Side-chain swaps in a minibinder against Tubby C 2

The binder covers an arginine- and alanine-rich helix near the C-terminus of Tubby C 2, a protein from Actinomycetes, along with a loop near the N-terminus and neighboring loop and strand residues. Every effect on binding described here is computed from predicted structures, and none is measured.

Target: MLEVKRAKLLGHQYEVTKDGQQLPELVLKRGRIEAEFSLDGTGYRVRRHRFSGVYELLAENDEVLASTDRVRRQWSLHAAGGDIQFRAASLTGREYSMLAPGGGTAGTIRREGMAGAGATADLPGLATEIQVFAVAAVLLSWRRKRTAAAARGAASG

Starting binder, 93 residues: GEEDEDEDEEGLTEEQLAEAEGVASLLEVLREGTPEARLLAVHLAAAYREMVSPEANFSPKEAARRMKDGMKRAGIDIDYDALLAVFRFLAAQ

Predicted complex (target, then binder):
């Protein structure tokens, strides 16, 4: 089980724990690179494409290791091991189910606490960097929705 | 409604986006009603009062710093840049 939770109130740094073991933090950013993390000394970055809404997981040499569709009620994650399908599991948009190839639920990503506070994920069969990437894409998607709503209020007011 | 909100964000500076995110995150925390949310509300109101007070007239930076210090004394580590974004938004209203 992957647990990702905000380190400071309102902050952008997230503590990452997998199966009770602390991993290096996930940092959400603004700009061309929207997130970064490291595992076993290897750095990873997350980039978002403006028009398609695709997130990409980048190696240090900018090789694309994985990508997503636009994160909405149904979306896919594309990695070397194949495509992984996700579907919203609640009307509130707080949970995604990872779908098994034959149907049914193989895993979950769930919002923990208030928006932006974090998420937990049960994503069996995925490499750790893919699990962190999937959670980051979901957190960034939730952040984008909150920011867009607030920006519309500020722009009109 | 169902449209991608990215286009709305593209019309804003990075500073405006940071302000919007700070405000959105603050409101979400306040809605939770947790002990941390209550402390946040108390310190926010106190710092805001000093910012709008004709006598104190603290800048957004000073209000954010004072609120961060107050929250720290209450045992809560809160992000200064997020607070600054909130107070800059409030000052512009």
């Amino acid at each position: 089980m992957l647990e990702v939770k905000r380190a400071k109130l309102l902050g952008h740094q997230y503590e990452v724990t997998k199966d009770g073991q602390q991993l290096p933090e996930l940092v959400l950013k603004r700009g061309r690179i929207e997130a970064e993390f490291s595992l076993d000394g290897t750095g990873y970055r997350v980039r978002r494409h403006r028009f398609s809404g695709v997130y990409e997981l980048l190696a240090e040499n900018d090789e694309v290791l994985a990508s997503t569709d636009r994160v909405r009620r149904q979306w896919s994650l594309h990695a070397a091991g194949g495509d992984i399908q996700f579907r919203a599991a609640s009307l509130t948009g707080r949970e995604y189910s990872m779908l098994a190839p034959g149907g049914g639920t193989a895993g979950t990503i769930r919002r923990e606490g208030m928006a932006g506070a974090g998420a937990t994920a049960d994503l069996p069969g995925l490499a750790t960097e893919i699990q962190v990437f999937a959670v980051a894409a979901v957190l960034l998607s939730w952040r984008r929705k909150r920011t867009a709503a607030a920006a519309r209020g500020a722009a009109s007011g | 409604g169902e449209e991608d909100e990215d286009e709305d964000e593209e019309g804003l500076t990075e500073e405006q986006l940071a302000e919007a995110e700070g405000v959105a995150s603050l409101l979400e925390v306040l809605r939770e009603g947790t002990p941390e949310a209550r402390l946040l509300a108390v310190h926010l109101a106190a710092a805001y009062r000093e910012m709008v007070s004709p006598e104190a007239n603290f800048s957004p930076k000073e209000a954010a710093r004072r609120m961060k210090d107050g929250m720290k004394r209450a045992g809560i580590d809160i992000d200064y840049d997020a607070l600054l974004a909130v107070f800059r938004f409030l000052a512009a209203q």

The binder's acidic first helix and its second helix lie along the target helix, R143 to A154. A binder loop, I76 to D79, hydrogen bonds backbone to backbone with target L9. Each mutant is compared with the reference, the best design so far, and all swaps are in the binder.

The mutant E14V, E21R, A82T comes out behind in the prediction. Originally E21 forms a salt bridge with target R30 and lies against R143, E14 grazes target R30 and G31, and A82 touches target L10. The mutant cannot be placed reliably, so its contacts are unknown. An arginine among arginines is a plausible culprit, but the three swaps cannot be separated.

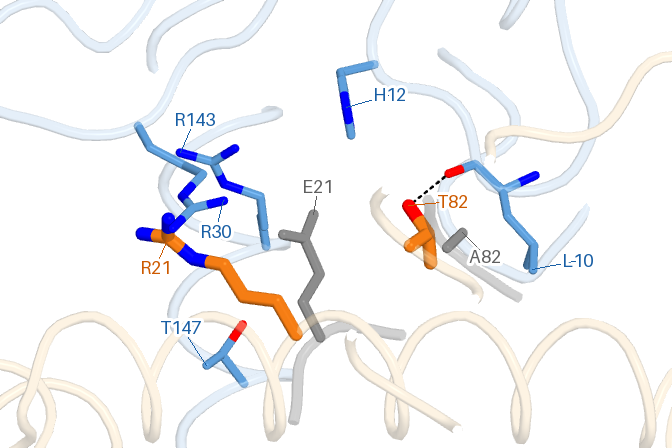
E21R and A82T near target L10, R30 and R143, with old side chains in gray, new ones in orange and target residues in blue. Dashes in these pictures mark polar contacts in a single prediction; some don't hold up in repeat predictions, and the text doesn't count them.

E21W alone is predicted to destabilize the complex, again leaving no trustworthy binding mode. Tryptophan cannot replace the salt bridge to target R30, and its bulk may be hard to fit beside target R143.

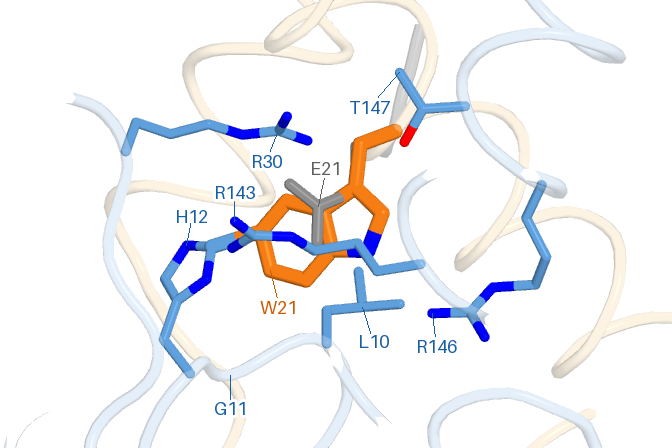
E21W with target R30, R143, R146 and T147.

E5R, A20G and F89Q together fall behind in the prediction. In the reference, A20 rests against target A151 and F89 against target A154, while E5 has no consistent partner. The mutant's position is uncertain. Less nonpolar contact, a helix loosened by glycine or added positive charge could each contribute.

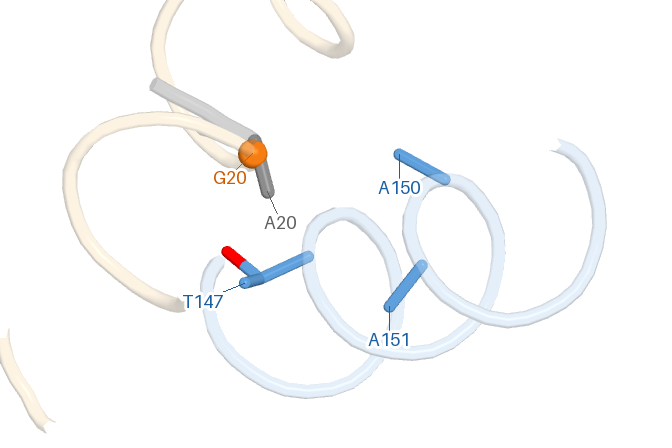
A20G beside target T147, A150 and A151.

The combination A20H, A24Q, E28A also comes out behind in the prediction, with no dependable placement. The original residues touch target A151, R146 and A115, respectively. Larger polar side chains may fit poorly where the two alanines meet the target helix, though removing the glutamate could matter too.

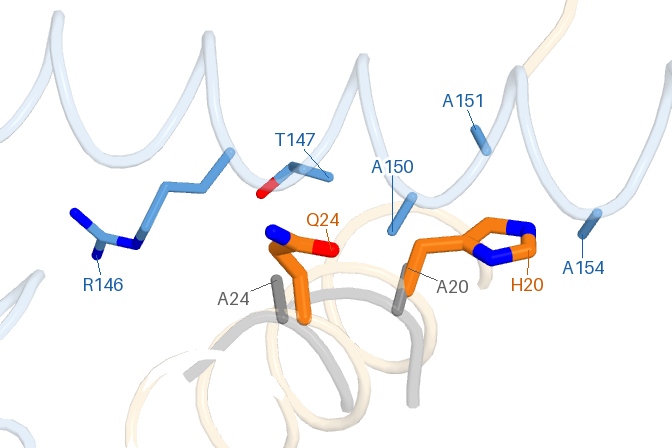
A20H and A24Q facing target R146, T147, A150, A151 and A154.

E9L with A20V is predicted to stabilize the complex. The leucine gives up E9's salt bridge with target R144, but lies against R144, T147 and A148. The valine extends position 20's reach from target A151 to T147 and A150 as well. Alanines, a threonine methyl and an arginine's aliphatic stem make a fairly greasy surface, which probably suits both swaps, though neither is tested alone. Binder E2, E5 and D8 also gain contacts with target R72, K145 and A148, respectively, while E10 leaves target R50 and F89 leaves target A154. This mutant becomes the reference.

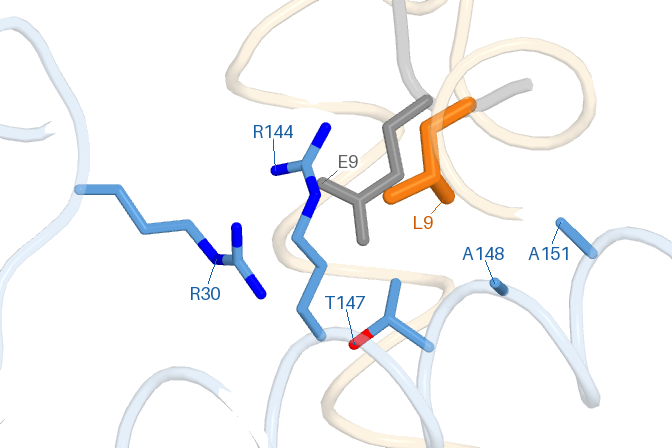
E9L among target R144, T147, A148 and A151.

Adding G22A comes out ahead in the prediction and is carried forward. Neither residue makes a lasting contact with the target, so the interface does not explain the gain. Alanine favors helices more than glycine does, and may steady the second helix, which carries V20 and E21.

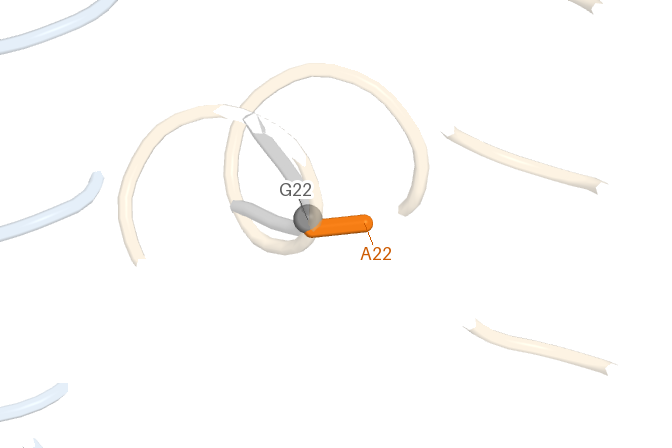
G22A, with no target residue close enough to draw.

D77E is predicted to destabilize the complex. The backbone hydrogen bond to target L9 survives, but the glutamate loses the aspartate's contact with target K8, and binder E21 loses a salt bridge with target R146. Since the charge is unchanged, side-chain length seems to matter in this loop.

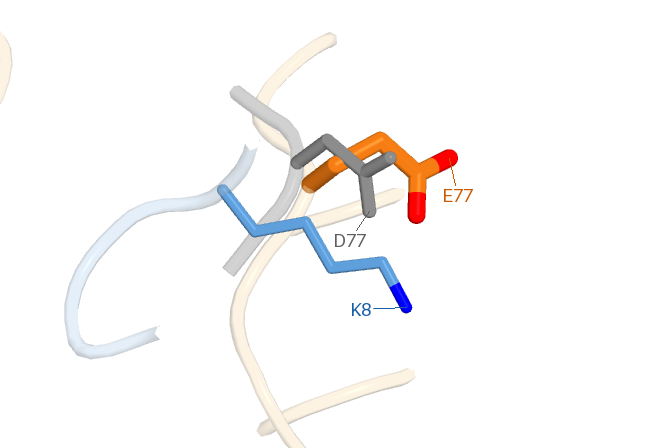
D77E next to target K8.

The prediction puts E2D, D8A, A85N ahead. Like the glutamate before it, D2 touches target R70 and R72, and it adds a salt bridge with R72. A8 keeps the contacts with target A148 and R152 while giving up the salt bridge to R152. Position 85 stays clear of the target. The new ion pair is an appealing explanation, but no swap is isolated. Binder E21's bridge to target R146 disappears here too, so its loss is unlikely to explain D77E by itself. All three swaps join the reference.

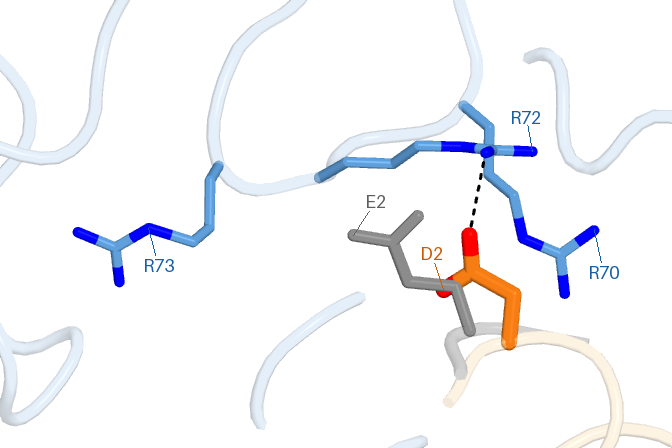
E2D near target R70, R72 and R73.

L27Q plus V52I comes out about level in the prediction, and the reference stays. Q27 just brushes target A150, where the leucine had no regular contact, and position 52 in the third helix remains off the interface. Binder E21 regains its bridge to target R146 with no evident benefit.

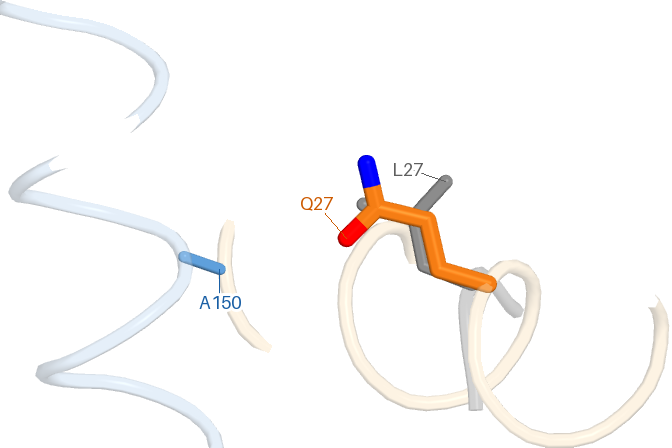
L27Q beside target A150.

L9P, replacing the binder leucine introduced earlier, comes out behind in the prediction. Where leucine covers target R144, T147 and A148, proline meets A151 and R152. The surrounding contacts shift as well. Binder D2 loses its contact with target R70 and its bridge to R72, and E5 leaves target A148, while D6 gains contacts with target R144 and K145 and E7 pairs with target R70. Proline lacks a backbone NH and probably distorts the first helix, besides covering the patch less well.

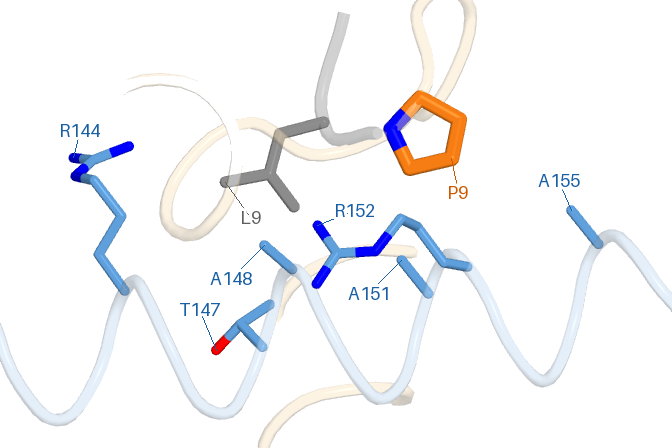
Binder L9P with target R144, T147, A148, A151 and R152.

A8V with L26K is predicted to destabilize the complex severely, and no reliable arrangement emerges. In the reference, A8 sits against target A148 and R152, and L26 only skims target L10. A branched valine might crowd the target helix, or lysine might disrupt the binder's own hydrophobic packing. This mutant cannot tell those apart.

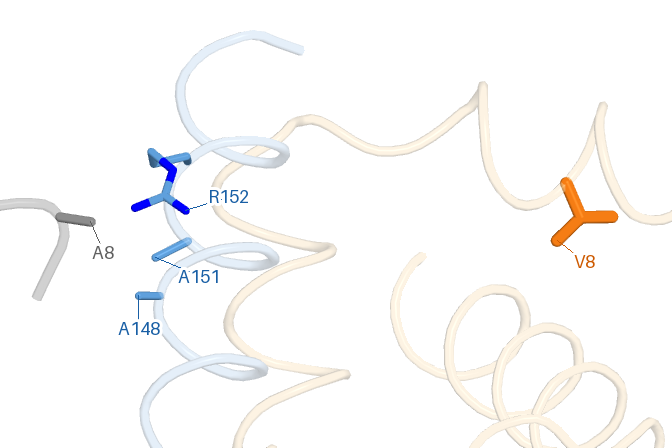
A8V near target A148, A151 and R152, with the mutant laid onto the earlier design's pose.

F58I leaves the predicted stability essentially unchanged and is not kept. Neither side chain at this loop position engages the target consistently, which fits the neutral result.

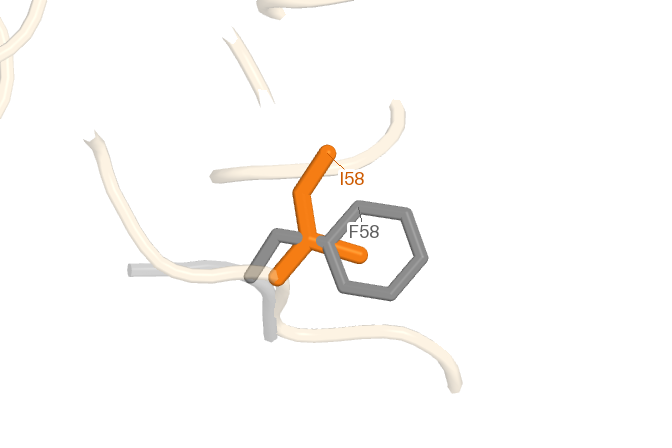
F58I, with no target residue within drawing range.

V52I on its own roughly ties with the reference in the prediction and is also left out. The extra carbon finds no target contact, just as when it accompanies L27Q.

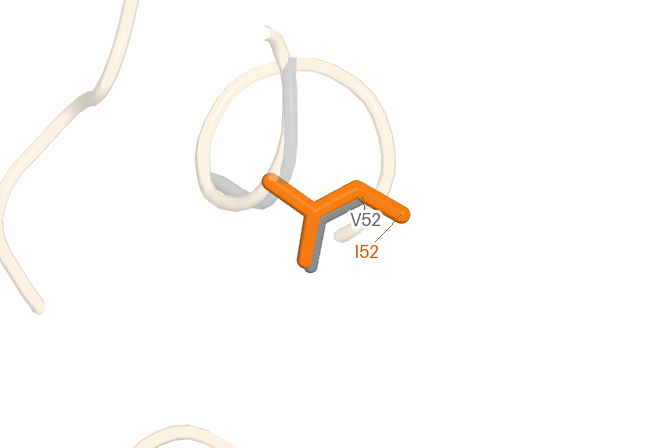
V52I, with no target residue near enough to show.

The mutant D4L, L12G, F89M lands behind in the prediction. Position 4 grazes target R152 with either side chain, but loses its complementary charge. G12 drops the leucine's faint contact with target A151. F89 is back against target A154 in the reference, and methionine does not hold that contact. At target R146, binder A24 and E28 lose contact, while E21 gains a salt bridge and S25 a hydrogen bond. Lost nonpolar contact may outweigh those polar gains, though the responsible swap is unknown.

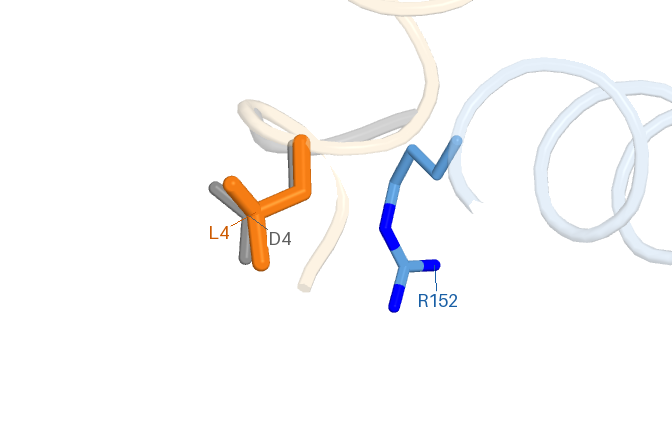
D4L next to target R152.

E21L is predicted to destabilize the complex. In this reference, E21 lies against target R143 and T147 and forms a salt bridge with R143. Leucine still touches R143 but loses both the bridge and T147. Together with E21W and the mutant containing E21R, this suggests that the site needs its negative charge.

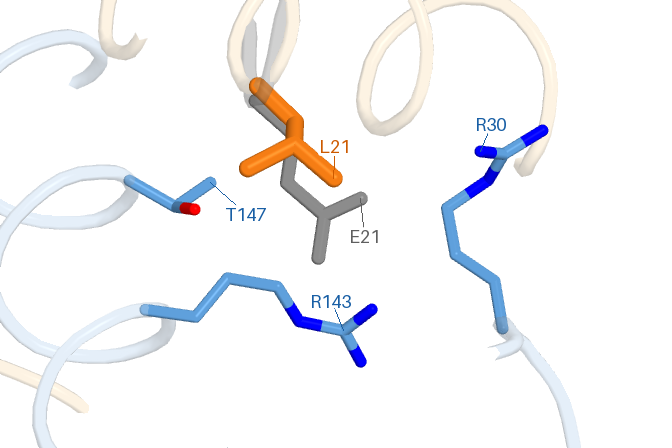
E21L with target R30, R143 and T147.

The best design overall carries E2D, D8A, E9L, A20V, G22A and A85N. It comes out far ahead of the starting binder in the prediction, with a confidently modelled interface.

Final binder: GDEDEDEALEGLTEEQLAEVEAVASLLEVLREGTPEARLLAVHLAAAYREMVSPEANFSPKEAARRMKDGMKRAGIDIDYDALLNVFRFLAAQ

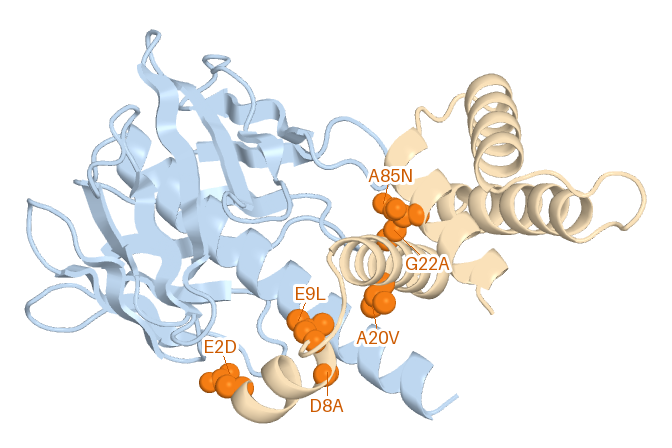
The whole final complex, with the target in pale blue, the binder in pale orange and side chains that differ from the start as orange spheres.

For this target, the predictions favor nonpolar side chains on the exposed face of the C-terminal helix, with acids around them. Binder L9 and V20 cover target T147, A148, A150 and A151, with small alanines at binder positions 8 and 24 and F89 reaching target A154. Among the acids, E21 against target R143 has the best support. The final model also pairs binder D2 with target R72, E5 with K145, D6 with R70 and R144, and E28 with R111. At the target's N-terminal loop, the binder's I76 to D79 segment supplies backbone hydrogen bonds and hydrophobic contact with L9 and L10, and aspartate is preferred to glutamate at 77. Within the binder, alanine is favored over glycine at 22, while the conservative swaps at 52 and 58 make little difference.

The predictions argue against replacing E21 with a hydrophobic residue or putting proline at position 9. With less certainty, since these swaps come in groups, they also discourage added positive charge, glycine or histidine at 20, larger residues at 8 and 24, and giving up F89.